# Recognition of a cupin domain by a minibinder

The target is an (S)-ureidoglycine aminohydrolase cupin domain-containing protein from Micrococcaceae: MTDSHKPQALLVDANTFGLDSTAVESSQQLGSVQTSSGFYAVGELDETEVGIWEMSIGAIKDLESDEFFVVLSGAGIVEILPVDGFRSQHLELFPGALIRLHAGMHTAWRVTRKIRKVYLSR

The starting binder has 84 residues: RKYISMSQYKEAKRYARAKGKKRYYLGRNGLLKLKANGRVVVLSLSDYEDEDLKDLDLEGEEYETRKFSSSEELMSFVKKVIDQ

Here is the predicted structure of the unmutated complex.
Amino acid sequence: MTDSHKPQALLVDANTFGLDSTAVESSQQLGSVQTSSGFYAVGELDETEVGIWEMSIGAIKDLESDEFFVVLSGAGIVEILPVDGFRSQHLELFPGALIRLHAGMHTAWRVTRKIRKVYLSR
Amino acid sequence: RKYISMSQYKEAKRYARAKGKKRYYLGRNGLLKLKANGRVVVLSLSDYEDEDLKDLDLEGEEYETRKFSSSEELMSFVKKVIDQ
Repeated sequence: MTDSHKPQALLVDANTFGLDSTAVESSQQLGSVQTSSGFYAVGELDETEVGIWEMSIGAIKDLESDEFFVVLSGAGIVEILPVDGFRSQHLELFPGALIRLHAGMHTAWRVTRKIRKVYLSR
Repeated sequence: RKYISMSQYKEAKRYARAKGKKRYYLGRNGLLKLKANGRVVVLSLSDYEDEDLKDLDLEGEEYETRKFSSSEELMSFVKKVIDQ
């Protein structure tokens, strides 16, 4: 029997929440190191999903959605490729880095210490 | 337990948005709840236990479950449901 009146508050420790990592698709791999990643969609605020993401050491390419993210731990670079009207950018990843990515950006992620981030994405 | 990739998850969301903003989420414990076109489907790539369903907000909903042997088959099914 569920005794529910209004939604309950949620607490997740984003620093330590266990994520199951899987190999990144071969079409996304850059270089020879098999990189893995994992994510967990914690919930939504309106139409914005809030979640946790990790990426192991290595490099991948990706196609982005509209997103803000904050890096909790790790190190690397995310490169915005100069295609489809976007300018080239190189953005450093470090604990506390807060980054806005726009839908349609093609990116290259080059991780040197496992990245963990909280993302807010549509 | 097997999950779809973040890239595949984003692809499915883009597809749903382009087709009329159908909603779905990757649920807890590697299960996906797809709710579109009057259907509610729980999708998986692995076996799971009834306890794994508790966080998908399925109380009072009629739903079906589907298990796939590959993420490609799961993604194809998602797109078909969204297209219906």

The site is built largely on target strands, where the aromatic Phe39, Trp53 and Tyr119 lie among acidic residues such as Glu49, Asp62 and Glu64. The binder lays its first helix on this surface, while its loops reach target Asp20, Glu25, Tyr40 and Glu44. All structures and effects on binding described here are a prediction model's plausible estimates, not measurements.

Each mutant is made from, and compared with, the best design so far, called the reference.

## The first helix and the loop beyond it

The first mutant combines Tyr3 to Arg with Met6 to Tyr. Binder Tyr3 rests against target Asp20 and Thr22, and Met6 against the target's three aromatic rings. In predicted binding, the mutant is essentially unchanged. Arg3 keeps both neighbours and forms a salt bridge to Asp20, while Tyr6 stays on the rings and hydrogen-bonds to target Glu67. These added polar contacts may only repay the cost of displacing water.

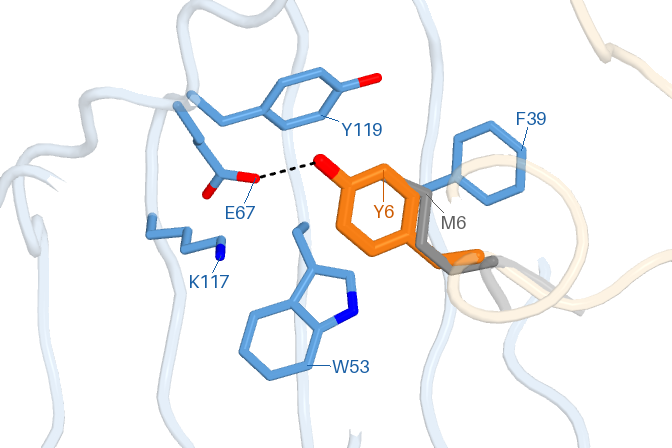
Met6 to Tyr, with the old side chain in gray, the new one in orange, and target Phe39, Trp53, Glu67, Lys117 and Tyr119 in blue. In every panel, a dashed line is a polar contact in that particular model; only those that persist from model to model count as bonds in the text.

Arg23 to Phe replaces a binder loop residue that forms a salt bridge with target Glu44. According to the model, binding moves neither up nor down. Phe23 finds no lasting partner on the target, which suggests that the salt bridge is worth little, as is common for ion pairs exposed to water.

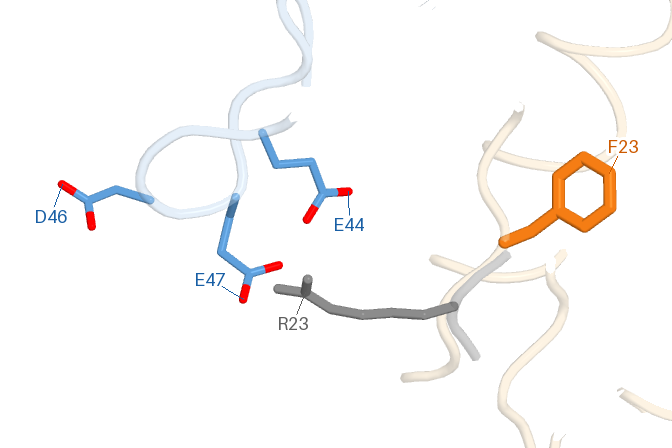
Arg23 to Phe, shown with target Glu44, Asp46 and Glu47.

Arg14 to His comes with Arg23 to Asp. Binder Arg14, on the first helix, only grazes target Leu63 and Ser65, whereas Arg23 pairs with target Glu44. Given both mutations, the binder is predicted to bind no differently. His14 brushes target Arg122, and Asp23 makes no steady contact. Elsewhere, binder Lys22 gains a salt bridge to target Glu47 and binder Lys10 loses one to target Glu64, so gains and losses may cancel.

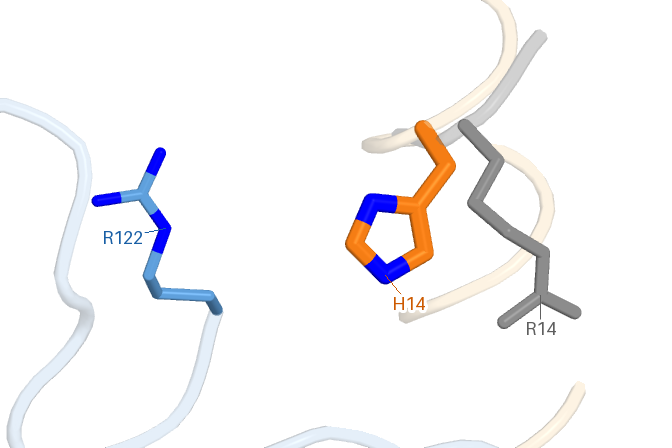
Arg14 to His near target Arg122, with the old binder superimposed on the new pose.

Another mutant pairs Ser7 to Leu with Arg23 to Tyr. Binder Ser7 lies just within reach of target Gln28 and Asp62, and Arg23 again starts out bridged to Glu44. Computed binding stays about the same. Leu7 settles against target Glu25 and Gln28, while Tyr23 skims Glu44. A leucine probably gains little from such polar neighbours.

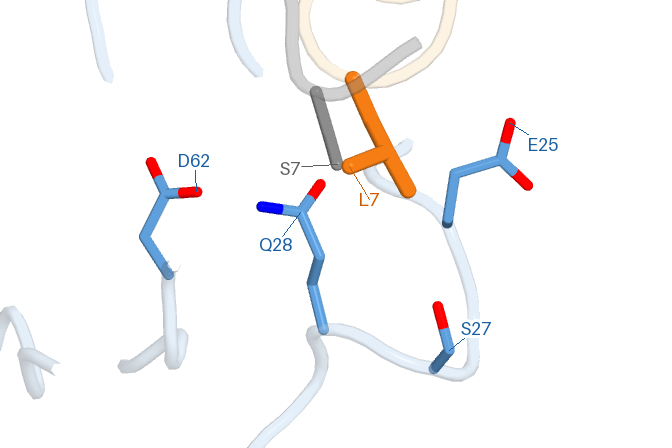
Ser7 to Leu, shown with target Glu25, Ser27, Gln28 and Asp62.

Lys10 to Arg alters a binder residue that bridges to target Asp62 and Glu64 and hydrogen-bonds to the backbone of target Leu63. The model puts binding level with the reference. Arg10 keeps both salt bridges and adds one to target Glu67, but lacks the backbone bond. Either positive side chain appears to suit this acidic patch.

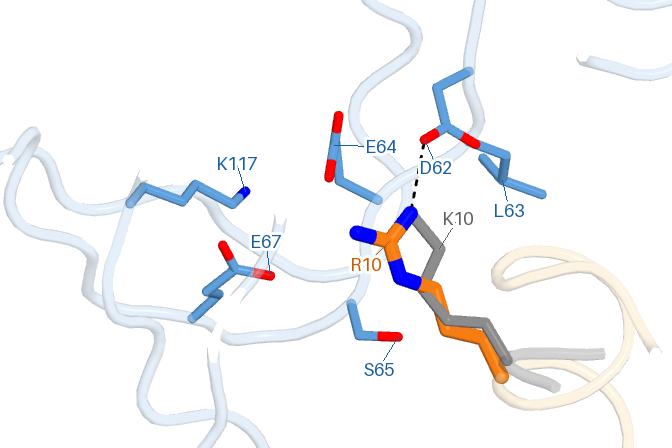
Lys10 to Arg, with target residues including Asp62, Leu63, Glu64 and Glu67.

Met6 to Ser and Ser7 to Arg change adjacent helix residues, one lying on target Phe39, Trp53 and Tyr119, the other grazing target Gln28 and Asp62. With this pair, the binder is expected to bind much as before. Ser6 touches Phe39 and hydrogen-bonds to Trp53, while Arg7 lies along Gln28 and forms a salt bridge with target Glu25. The new contacts may offset the lost packing on Tyr119. The starting design remains the reference.

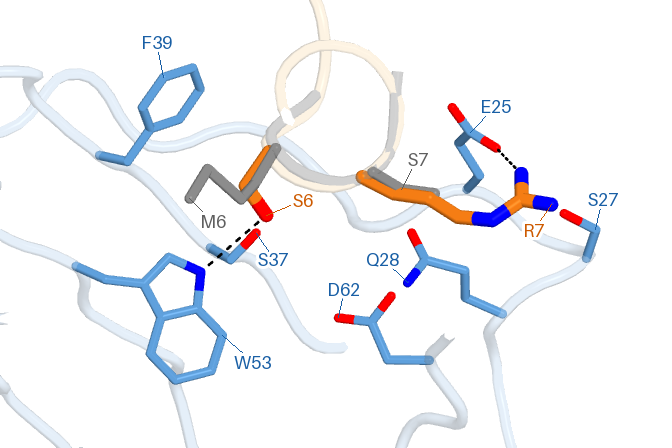
Met6 to Ser and Ser7 to Arg, with target residues including Glu25, Gln28, Phe39 and Trp53.

## Around the target strand from Phe39 to Glu44

Tyr9 to His is made together with Tyr25 to Ile. Binder Tyr9 lies against target Phe39 and Glu49 and hydrogen-bonds to the latter, while Tyr25, on the binder's first strand, has no persistent target contact. In predicted binding, the mutant is improved, and it becomes the reference. His9 reproduces the tyrosine's contacts, and Ile25 just reaches target Glu44. Hydrogen bonds also appear from binder Ser7 to target Gln28 and Asp62, and from binder Ser71 to target Glu25. The smaller side chains may let the binder seat better, but neither mutation can be credited alone.

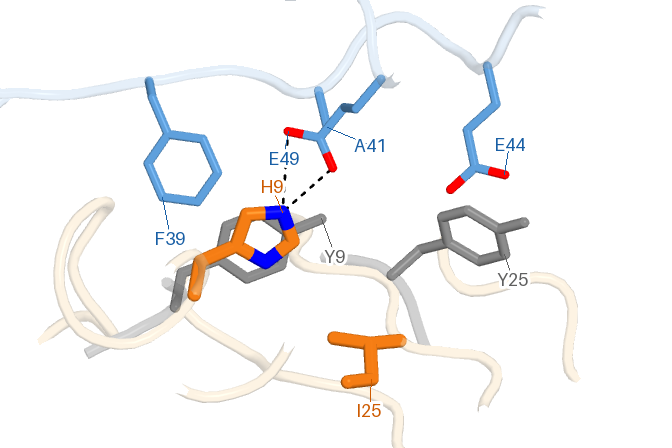
Tyr9 to His and Tyr25 to Ile, shown with target Phe39, Ala41, Glu44 and Glu49.

Arg28 to Leu changes a binder loop residue that rests on target Tyr40 and hydrogen-bonds to the backbone of target Ala41 and Val42. According to the model, binding falls below the reference. Leu28 still meets Tyr40, but its side chain cannot donate hydrogen bonds, a likely cause of the decline. The bonds just gained by binder Ser7 and Ser71 also disappear.

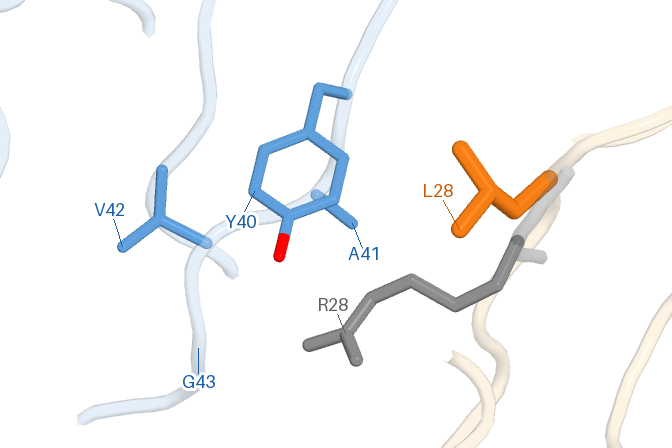
Arg28 to Leu, shown with target Tyr40, Ala41, Val42 and Gly43.

Arg23 to Phe is now made in the current reference, where binder Arg23 no longer has a steady target partner. Given this mutation, the binder is predicted to bind better, and Phe23 is carried forward. The ring only skims target Glu44, but the pose shifts: binder Ile4 meets target Phe39, binder Ser5 bonds to target Glu25, and binder Arg1 bonds to the backbone of target Ala23. Binder Ser7 and Gln8 lose hydrogen bonds. Since the same mutation is neutral in the starting design, its benefit seems indirect and dependent on the surrounding sequence.

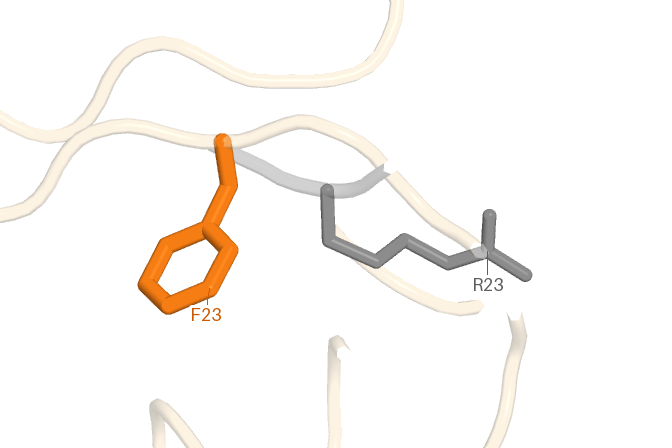
Arg23 to Phe, with no target residue near enough to be drawn.

## The acidic patch and the binder's strand and loop

Lys10 to His is combined with Asn29 to Leu. Binder Lys10 engages target Asp62, Glu64 and the Leu63 backbone, while binder Asn29 bonds to the backbone of target Asp20 and leans on target Phe39. Predicted binding is severely impaired. The model cannot place the binder with confidence, so no new contacts can be assigned. Loss of the lysine's charge, the asparagine's amide or both could be responsible.

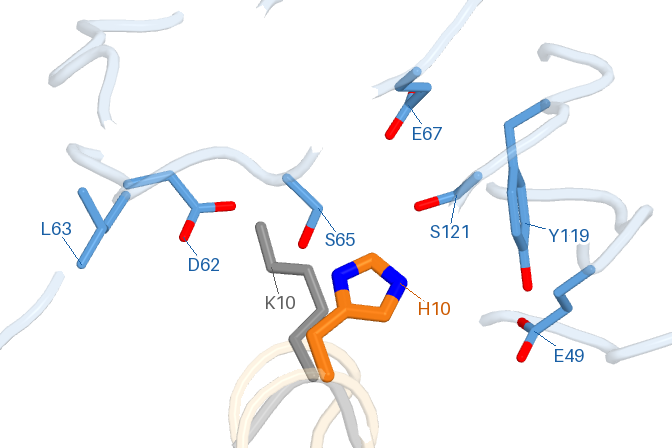
Lys10 to His, with target residues including Asp62, Leu63, Ser65 and Glu67.

Gly27 to Trp alters a binder loop residue whose backbone hydrogen-bonds to that of target Ala41. In the model, binding drops far below the reference. Trp27 lacks that bond and merely brushes target Tyr40, while binder Tyr3 and Ile4 lose their packing on target Thr22 and Phe39, respectively. A bulky side chain probably hinders the close approach of the two backbones.

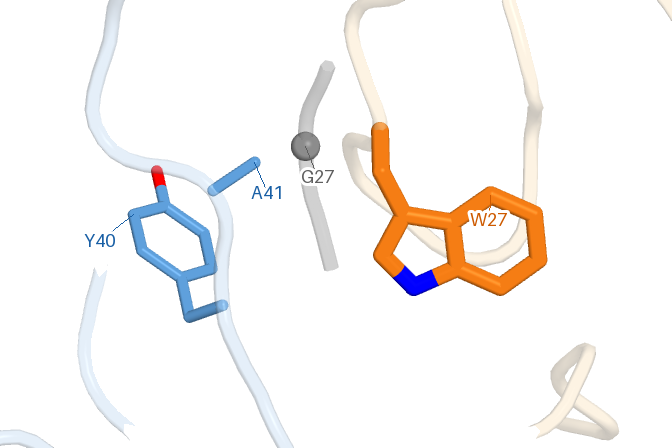
Gly27 to Trp, shown with target Tyr40 and Ala41.

Lys10 to Ala comes with Glu59 to Ile. Binder Lys10 has its salt bridges to target Asp62 and Glu64 and its bond to Leu63, whereas binder Glu59 sits in a loop without steady target contact. So altered, the binder is expected to bind worse. Ala10 only grazes target Ser65, Ile59 finds no partner, and binder Met6 slips off target Trp53. The missing charge at position 10 is the likelier cause, although this mutant does not isolate it.

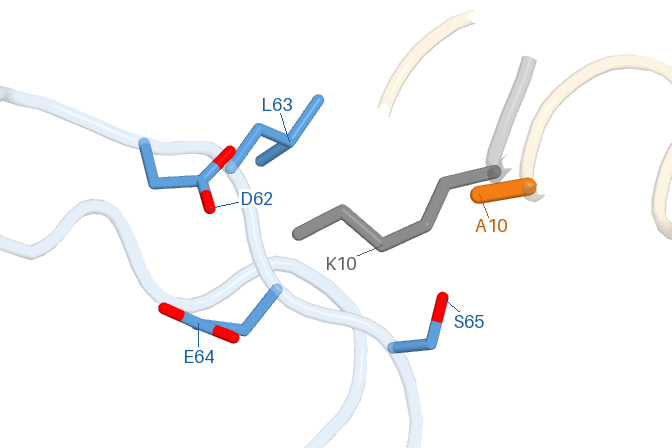
Lys10 to Ala, shown with target Asp62, Leu63, Glu64 and Ser65.

Leu26 to Gly removes a side chain on the binder's first strand that lies against target Ala41 and Gly43. Computed binding is improved, and this mutant becomes the reference. Gly26 hardly touches Ala41, and binder Arg1 loses its bond to target Ala23, but binder Asp55 now rests on target Tyr40 and hydrogen-bonds to it through its own backbone. Removing the leucine may let that part of the binder settle closer.

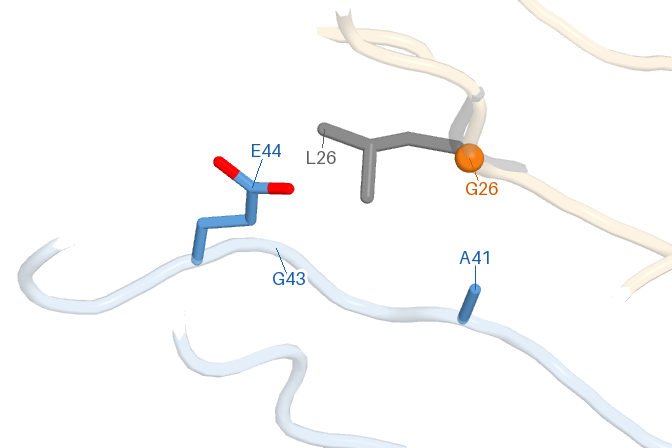
Leu26 to Gly, shown with target Ala41, Gly43 and Glu44.

## The binder's loops and the polar side of the helix

Gly27 to Phe is paired with Glu59 to Asp. Binder Gly27 retains its backbone bond to target Ala41 in this reference, and Glu59 lightly touches target Gln8. The model places binding far lower. Phe27 lies on target Phe39, but the backbone bond is gone, the pose shifts, and binder Ile4 and Arg28 leave target Phe39 and Phe17, respectively. Asp59 has no steady contact. The resemblance to the tryptophan mutant points toward position 27 as the probable cause.

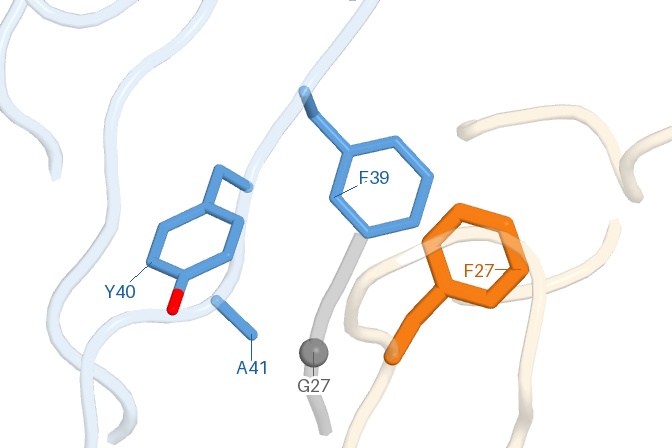
Gly27 to Phe, shown with target Phe39, Tyr40 and Ala41.

Lys10 to Arg is next combined with Phe23 to Asn. Binder Lys10 here engages target Asp62 and the Leu63 backbone, while Phe23 skims target Glu44. With these mutations, the binder is expected to bind about equally well, and the reference stands. Arg10 makes the same contacts as the lysine, and Asn23 makes none that persist. This fits a need for positive charge at position 10 and little direct role for the ring at position 23.

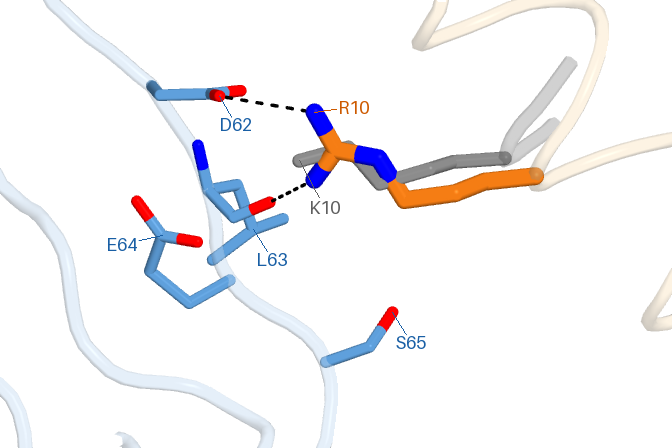
Lys10 to Arg, shown with target Asp62, Leu63, Glu64 and Ser65.

Ser7 to Met accompanies Arg28 to Asn. Binder Ser7 grazes target Gln28, while Arg28 now lies on target Phe17, bonds to the backbone of target Gly18 and forms a salt bridge with target Asp20. In predicted binding, the mutant is greatly impaired. Met7 rests against target Glu25 and Gln28, but Asn28 only brushes target Phe39 and Tyr40. Other large residues at position 7 occur in neutral mutants, so the loss of the arginine's reach and charge is the more plausible explanation.

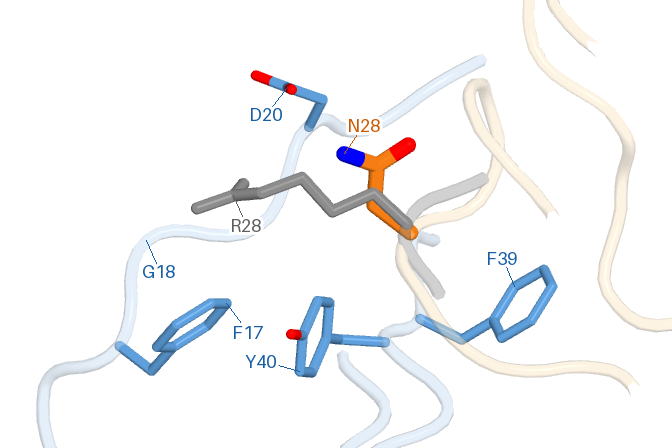
Arg28 to Asn, shown with target Phe17, Gly18, Asp20, Phe39 and Tyr40.

Gly27 to Ile puts a branched side chain where the binder's backbone bonds to that of target Ala41. According to the model, binding moves sharply downward. Ile27 contacts target Phe39, but the backbone bond is lost and the pose shifts, parting binder Ile4, Met6 and Arg28 from target Phe39, Trp53 and Phe17, respectively. Local hydrophobic packing apparently cannot replace the close fit or backbone geometry that glycine allows.

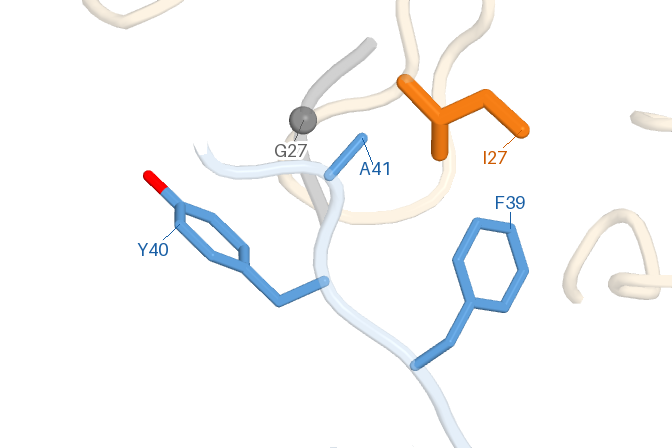
Gly27 to Ile, shown with target Phe39, Tyr40 and Ala41.

## The interface as a whole

The best design carries Tyr9 to His, Arg23 to Phe, Tyr25 to Ile and Leu26 to Gly. It ranks far above the start in predicted binding, and its interface is modelled with confidence.

Its sequence is: RKYISMSQHKEAKRYARAKGKKFYIGGRNGLLKLKANGRVVVLSLSDYEDEDLKDLDLEGEEYETRKFSSSEELMSFVKKVIDQ

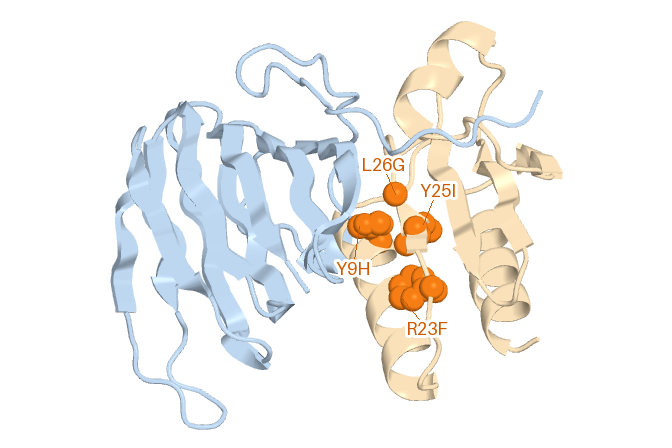
The whole final complex, with the target in pale blue, the binder in pale orange and side chains that differ from the start as orange spheres.

The predictions favor, above all, a binder loop that fits closely against the target strand from Phe39 to Ala41. Glycine at binder position 27 allows backbone pairing with Ala41, and glycine is preferred to leucine at position 26. Position 28 is best served by arginine, a long, charged hydrogen-bond donor that can reach target Phe17, Gly18 and Asp20. Binder Asn29 bonds to the backbones of target Asp20 and Phe39 and seems worth keeping, though it is never changed alone.

On the first helix, the predictions favor lysine or arginine at position 10, facing target Asp62, and histidine at position 9, against target Phe39 and Glu49, in company with Ile25 on the binder's strand. Binder Met6 covers the target's aromatic cluster, but positions 3, 6, 7 and 14 all tolerate change in the combinations tried, and Phe23 helps only in some settings.

The changes to avoid are bulk at position 27, a shorter uncharged residue at position 28 and, probably, loss of positive charge at position 10. Extra salt bridges bring no predicted gain by themselves. The mutants that rank higher add little contact at the mutated residues, and appear instead to let the rest of the binder sit better on the target.